# A nanobody against a Noviherbaspirillum DUF1488 protein

The surface this nanobody covers on its target, a DUF1488 family protein from Noviherbaspirillum, is a largely hydrophobic helical face bordered by a loop and several charged side chains. All structures and binding outcomes here come from computation, with nothing measured at the bench.

Target sequence: MDNSTPTRRTPDGVIFSINIDAQERECLISREALNTLSQLKNIDSSDADSLELFKAFETFIRPVAHSLLGGRVLQTPLQLTPQNMNDAYRSR

Starting nanobody: DVQLVESGGGLVQPGGSLRLSCAASGDIVSILDMGWYRQAPGKQRELVATIFLSGAIYYADSVKGRFTISRDNAKNTVYLQMNSLRPEDTAVYYCNADVLTIGGGLIEYWGQGTLVTVSS

Folding the sequences together gives this model.
Amino acid sequence: MDNSTPTRRTPDGVIFSINIDAQERECLISREALNTLSQLKNIDSSDADSLELFKAFETFIRPVAHSLLGGRVLQTPLQLTPQNMNDAYRSR
Amino acid sequence: DVQLVESGGGLVQPGGSLRLSCAASGDIVSILDMGWYRQAPGKQRELVATIFLSGAIYYADSVKGRFTISRDNAKNTVYLQMNSLRPEDTAVYYCNADVLTIGGGLIEYWGQGTLVTVSS
């Protein structure tokens, strides 16, 4: 669901939203987490825009966010970290 | 299940060109990225190029300006146009894709590999 809160760059990374049980939940994926995904694919992303990286990996990122929000989460936005991306990628 | 099938490898002289193709078939909902890795004897497998559903494209530095990747989403096929080939491009080229399957889950698939030999 991408029609509620627009996906956007911030100084800390990319903010996007997902729907869980009819509730919109905001997520932030850090620039470092986006860099981790590119590094796992052996991609040099040093010149890439964070939103470009998000859009490239969006199909992977959104299910990971959905899975993490299935557990109890303390803060909004949900913080998606390098560790979250690395763990999800290696377990696929 | 999903299969990736490469074609287009062969023997070519330095400075020549080859075009590789890789077609994905099977229980596919979508493909996140499709691309090519290569492995020369005694070396680690390395990324050559990959193209994402979004249209984003990434190349290894060693092939920038010489290789072009493209994708036909309707055919679930990726192409690698290799120009100005050099002996150091000699390797087995493997198609690789991350695929969202009908059974759910994003799964990595590899092709069988196609040999490219650049030699006088």

Numbering runs sequentially along each chain, not by an antibody scheme. Residues belong to the nanobody unless marked as the target's.

At the outset, framework L47 and CDR2 residues T50, F52 and Y58 gather around target I43, while L106 in CDR3 rests on target F60. D33 and D98 form salt bridges with target K41, and D98 and E108 with target R92. This design is the first baseline.

## Step 1: Y58F

Y58F, in CDR2, scores far above the baseline. The tyrosine packs only against target I43, whereas phenylalanine also reaches target L53. Without its hydroxyl, the ring probably settles more easily between these aliphatic side chains. Elsewhere, E108 gains a salt bridge to target K41 and stops packing on target R92. F58 is carried forward.

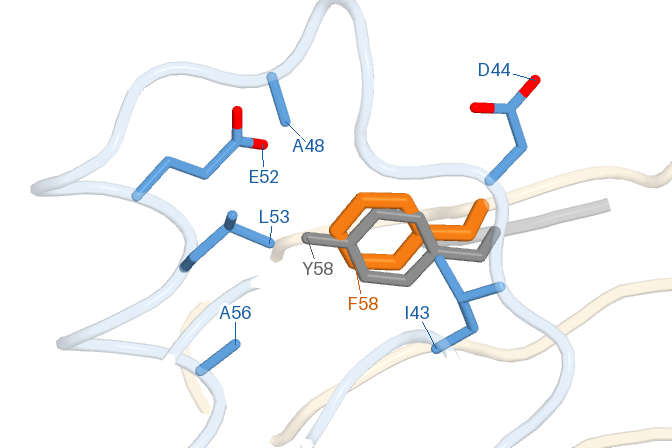
Y58F, with the old side chain gray, the new one orange and target residues, including I43 and L53, blue. In every panel, a dashed line is a polar contact in that particular model; only those that persist from model to model count as bonds in the text.

## Step 2: G105L

G105L, in CDR3, scores about level with the baseline. Neither glycine nor leucine makes steady contact with the target, so the added hydrophobic surface seems to go unused. The baseline stays as it is.

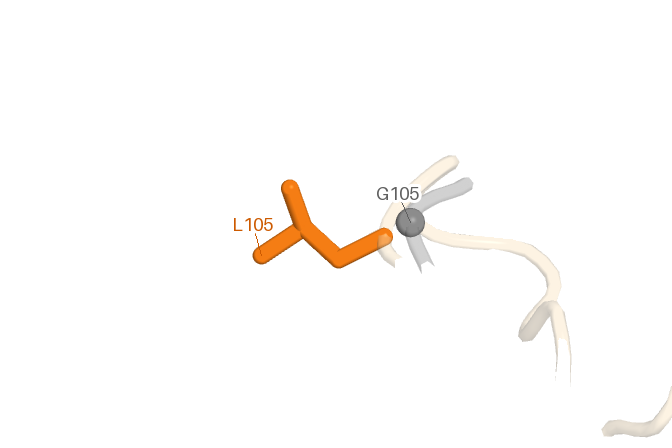
G105L, with no target residue near enough to draw.

## Step 3: A56I, G104P and G105L

Together, A56I, G104P and G105L are computed to be favorable. In CDR2, alanine only grazes target E52 and A56, while isoleucine packs against both and target K55. In CDR3, two previously unengaged positions find partners: P104 meets target P63, V64 and S67, and L105 meets target A88 and R90. L106 adds a backbone hydrogen bond to target A88 and L100 reaches target F60, although both salt bridges to target R92 disappear.

Proline may stiffen the loop into a shape that presents the leucine, but the individual contributions cannot be separated. All three changes enter the baseline.

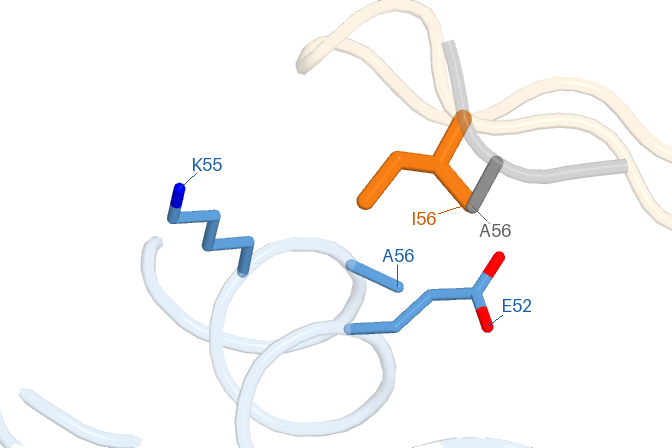
A56I beside target E52, K55 and A56.

## Step 4: F58L, D98P and L105F

The combination of F58L, D98P and L105F scores far below the baseline. L58 keeps target I43 but loses target L53, and proline in CDR3 cannot replace D98's salt bridge to target K41. F105 has the same partners as leucine. The lost packing and charge pair are both plausible causes, and the set is discarded.

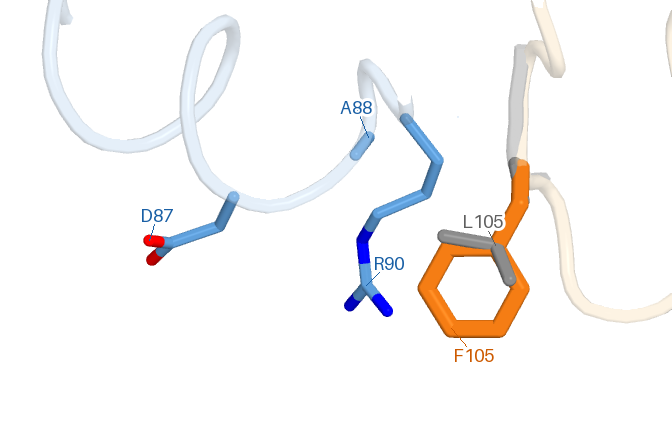
L105F beside target D87, A88 and R90.

## Step 5: L53I

L53I, in CDR2, is computed to be strongly unfavorable. Either side chain merely brushes target T59, so local contacts offer no explanation. The losses lie in CDR3, where L100 leaves target F60 and P104 leaves target P63 and V64, suggesting an indirect effect. L53 stays.

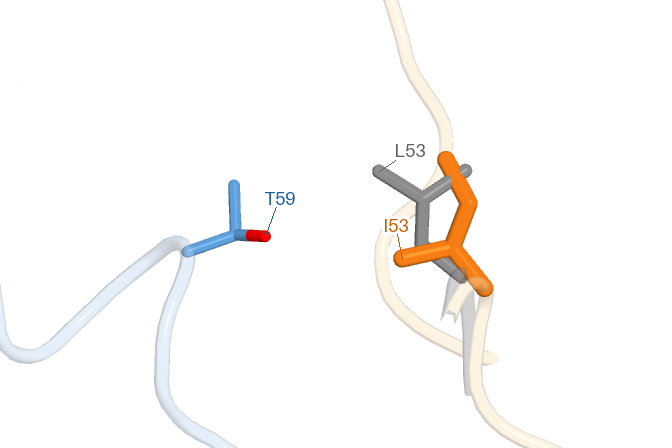
L53I next to target T59.

## Step 6: I56L and F58Y

With I56L and F58Y, the design scores well below the baseline. L56 holds only target A56, giving up target E52 and K55, and Y58 loses target L53. CDR3 also loosens from target F60 and A88. The tyrosine result agrees with step 1, though leucine's different branching may contribute too. Neither is kept.

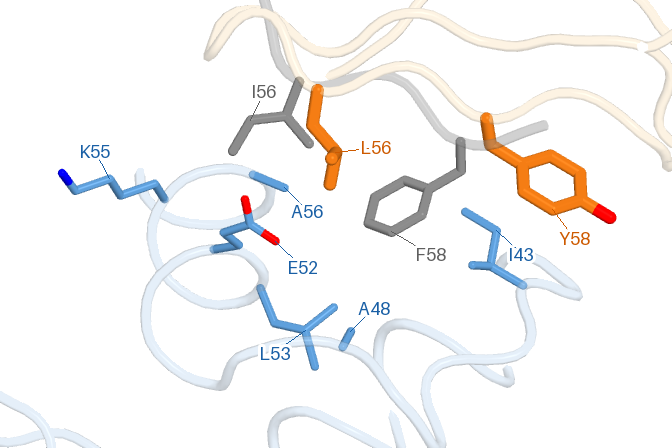
F58Y and I56L facing target I43, E52, L53, K55 and A56.

## Step 7: V29S and L53I

Pairing V29S with L53I scores above the baseline. Position 29, in CDR1, has no steady target contact before or after, and position 53 still only skims target T59. Serine is the sole difference from step 5, so it matters in this background, perhaps through loop conformation, but the contacts do not show how. Both changes join the baseline.

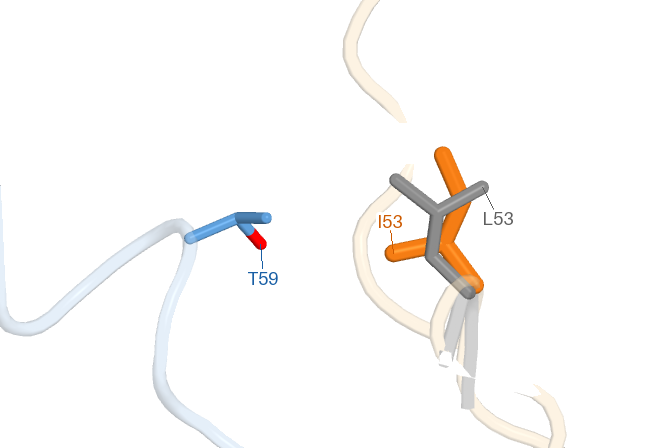
L53I alongside target T59.

## Step 8: I53L, L100W and P104M

I53L, L100W and P104M are jointly computed to be very unfavorable. L53 now packs against target T59, and W100 adds target P63 to its contact with target F60. M104, however, retains only target S67, losing target P63 and V64. A flexible methionine may be a poor substitute for the compact proline ring, or tryptophan may crowd it out. The baseline is unchanged.

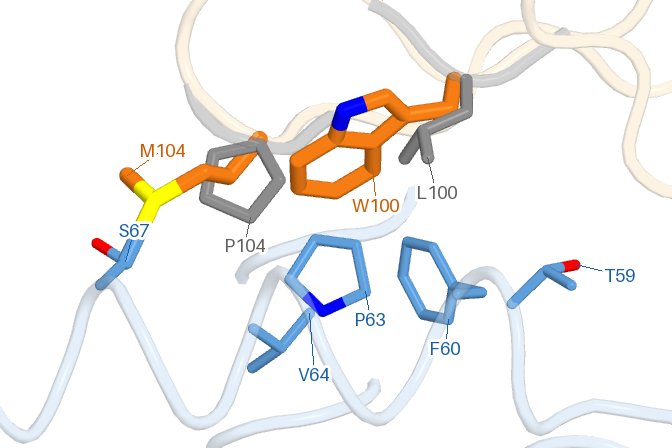
P104M and L100W near target F60, P63, V64 and S67.

## Step 9: L32I and F52Y

The variant with L32I and F52Y scores below the baseline. In CDR1, position 32 shifts from target F57 to target T59. Y52 keeps target A56 and F57 but loses target I43. Each change gives up a hydrophobic partner, so either could be responsible, and both are dropped.

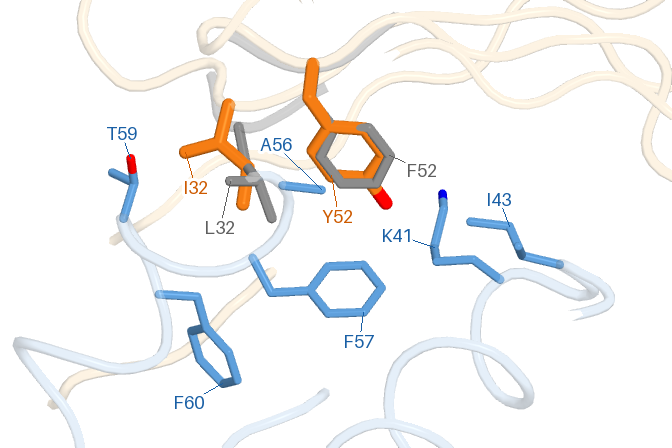
F52Y and L32I by target I43, A56, F57 and T59.

## Step 10: L32S, S54L and I56T

Combining L32S, S54L and I56T is computed to be markedly unfavorable. S32 trades packing on target F57 for a hydrogen bond to target T59, and T56 loses target K55. L54, in CDR2, is as peripheral as the serine it replaces. The pose shifts, breaking N96's hydrogen bond to target K41. Two smaller, polar side chains probably hold the helical face less well, and the set is rejected.

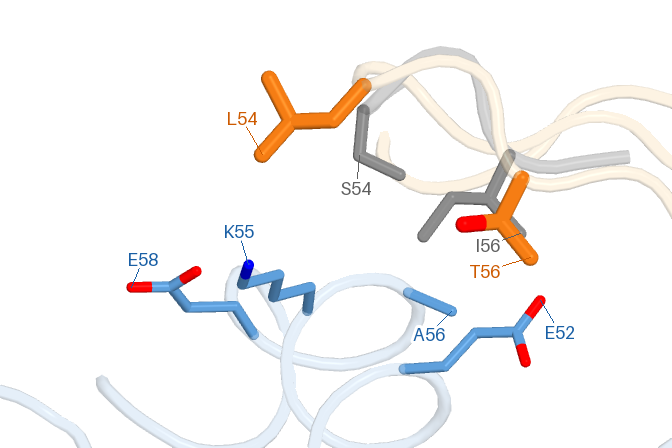
I56T and S54L near target E52, K55 and A56.

## Step 11: D33M

D33M, in CDR1, is computed to be roughly neutral. In this baseline the aspartate has only marginal contact with target K41, so its charge appears dispensable. Methionine packs against target K41 and F57, but F58 loses target A56, possibly offsetting the gain. D33 is retained.

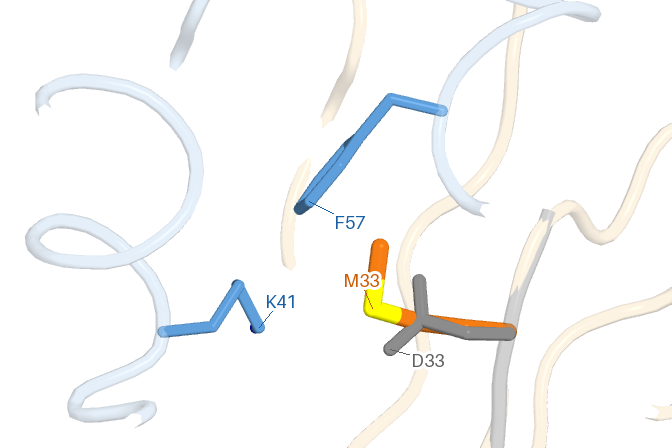
D33M beside target K41 and F57.

## Step 12: I56E and Y109E

Introducing I56E and Y109E leaves the design scoring far below the baseline, with no reliable pose. I56 had packed against target E52, K55 and A56, while Y109, in CDR3, had packed against and hydrogen-bonded to target R92. Glutamate at 56 might be repelled by target E52, but there are no new contacts to check this against. Neither change survives.

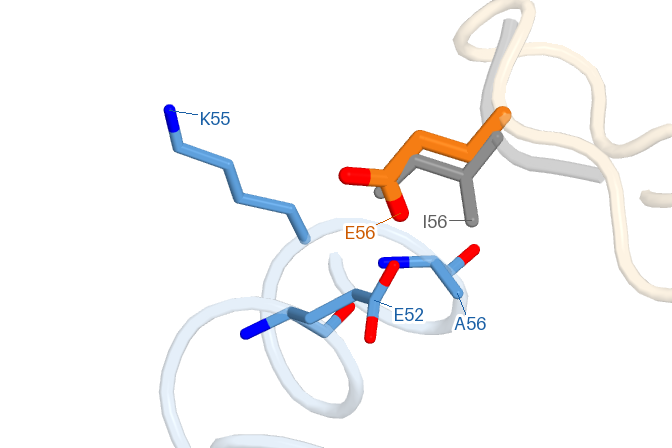
I56E laid onto the baseline pose, near target E52, K55 and A56.

## Step 13: L32F and F58Y

L32F with F58Y is computed to be unfavorable. F32 adds target T59 and F60 to the contact with target F57. By now F58 touches target I43, E52, L53 and A56, and tyrosine keeps only I43. Step 1 makes the hydroxyl the likelier cause, leaving the effect of F32 uncertain. The baseline stands.

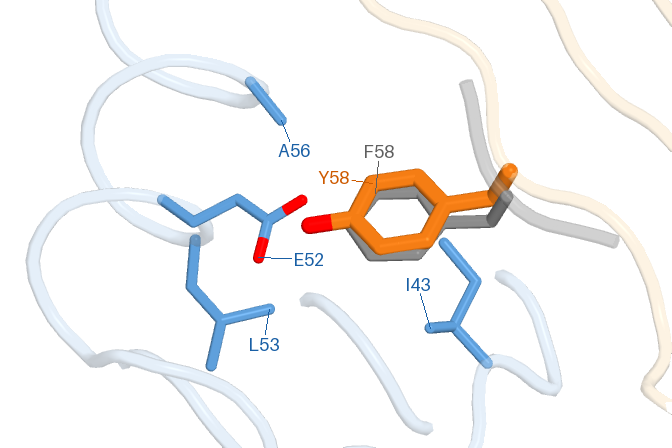
F58Y among target I43, E52, L53 and A56.

## Step 14: F58P and I107F

Together, F58P and I107F score below the baseline. Proline likewise reaches only target I43, and framework Y37 and L47 stop packing on target N42. In CDR3, F107 adds target R90 to isoleucine's contact with target R92, apparently too little to compensate for the missing ring at 58. Both are set aside.

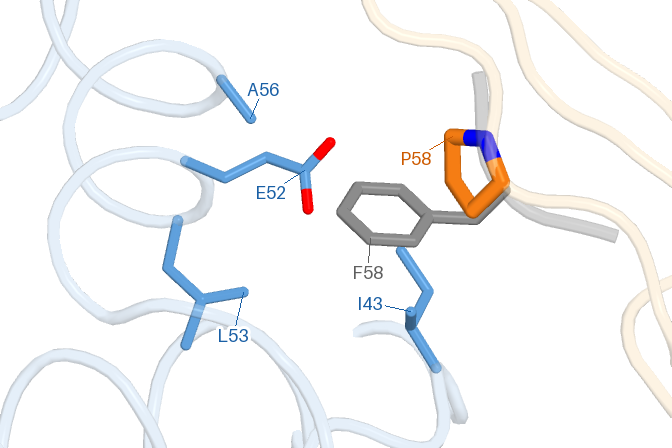
F58P facing target I43, E52, L53 and A56.

## Step 15: D33K and D98S

The pair D33K and D98S is computed to be highly unfavorable, and the complex cannot be placed with confidence. Serine removes the carboxylate that paired with target K41, while lysine puts a positive charge where D33 had grazed that same residue. Lost attraction and added repulsion are both reasonable explanations. The aspartates stay.

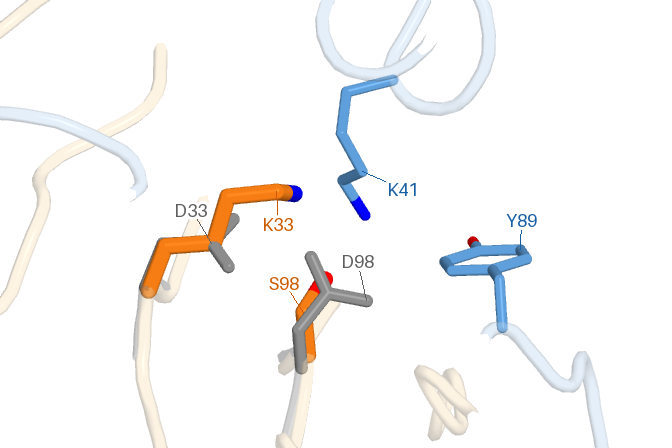
D98S and D33K laid onto the baseline pose, near target K41 and Y89.

## Step 16: L32G

L32G scores far below the baseline. Leucine packs against target F57, whereas glycine makes no steady contact. The pose shifts, N96 loses its hydrogen bond to target K41 and L100 leaves target F60. This single change suggests that leucine helps seat the whole nanobody, through its packing or by limiting CDR1 flexibility. L32 is kept.

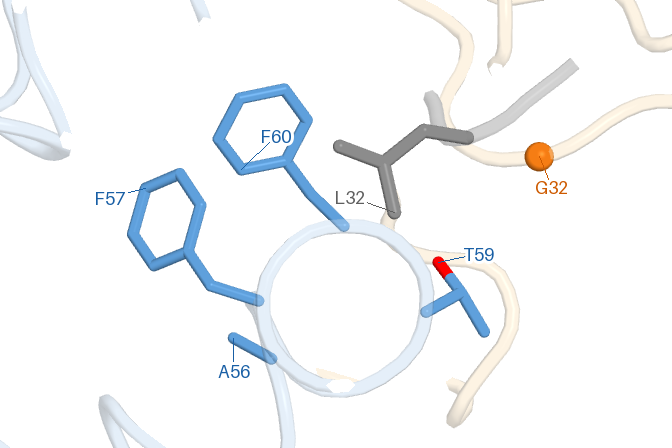
L32G opposite target A56, F57, T59 and F60.

## Step 17: L32Y and E108I

L32Y plus E108I is computed to be strongly unfavorable. Y32 spreads from target F57 onto target T59 and F60. I108 preserves packing on target Y89 and S91 but loses glutamate's hydrogen bonds to them, its salt bridge to target K41 and its backbone pairing with target R90 and R92. That polar network is the likelier loss, though tyrosine may share the blame. Neither change is adopted.

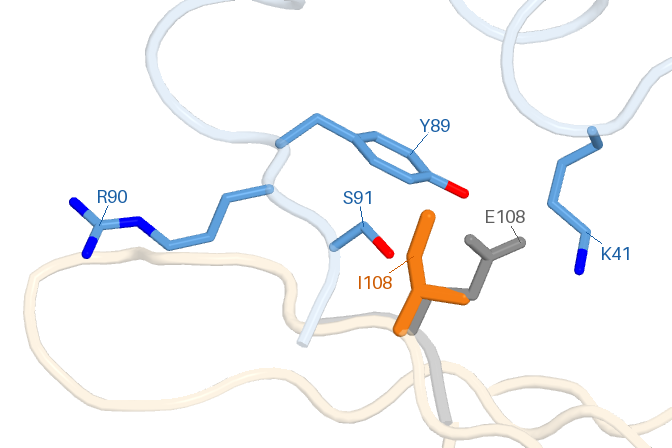
E108I beside target K41, Y89, R90 and S91.

## The resulting design

The best design is the step 7 baseline, carrying V29S, L53I, A56I, Y58F, G104P and G105L. It scores far above the starting nanobody and has a confidently predicted interface.

Final sequence: DVQLVESGGGLVQPGGSLRLSCAASGDISSILDMGWYRQAPGKQRELVATIFISGIIFYADSVKGRFTISRDNAKNTVYLQMNSLRPEDTAVYYCNADVLTIGPLLIEYWGQGTLVTVSS

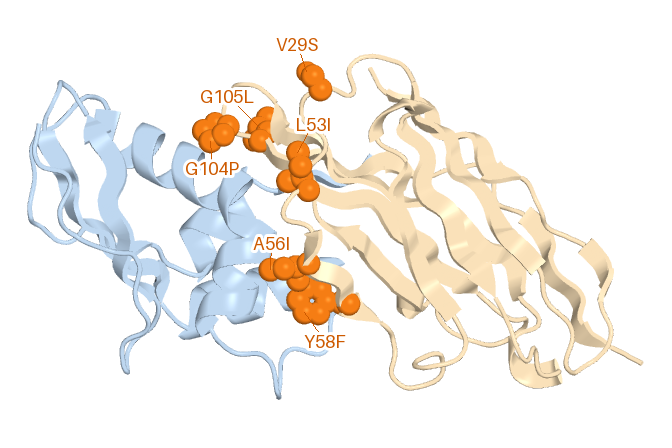
The final complex, with the target pale blue, the nanobody pale orange and changed side chains as orange spheres.

## What the target wants

The predictions favor hydrophobic side chains over target I43, L53, A56 and F57: phenylalanine at 58 and 52, isoleucine at 56 and leucine at 32. The evidence is cleanest for 58 and 32, where single changes were tested.

In CDR3, they favor L100 and L106 on target F60, a compact proline at 104 against target P63 and V64, and leucine at 105 in that context. The backbones of L106 and E108 pair with the target's C-terminal segment, where Y109 meets target R92. Target K41 is best served by acidic D98 and E108, with hydrogen bonds from N96 and Y37.

The models argue against tyrosine at 58 and glycine at 32, and against isoleucine at 53 without serine at 29. Less certainly, because the changes came in groups, they disfavor polar residues at 56 and stripping negative charge from 98 or 108. Extra bulk that adds a contact while another is lost brings no predicted gain here.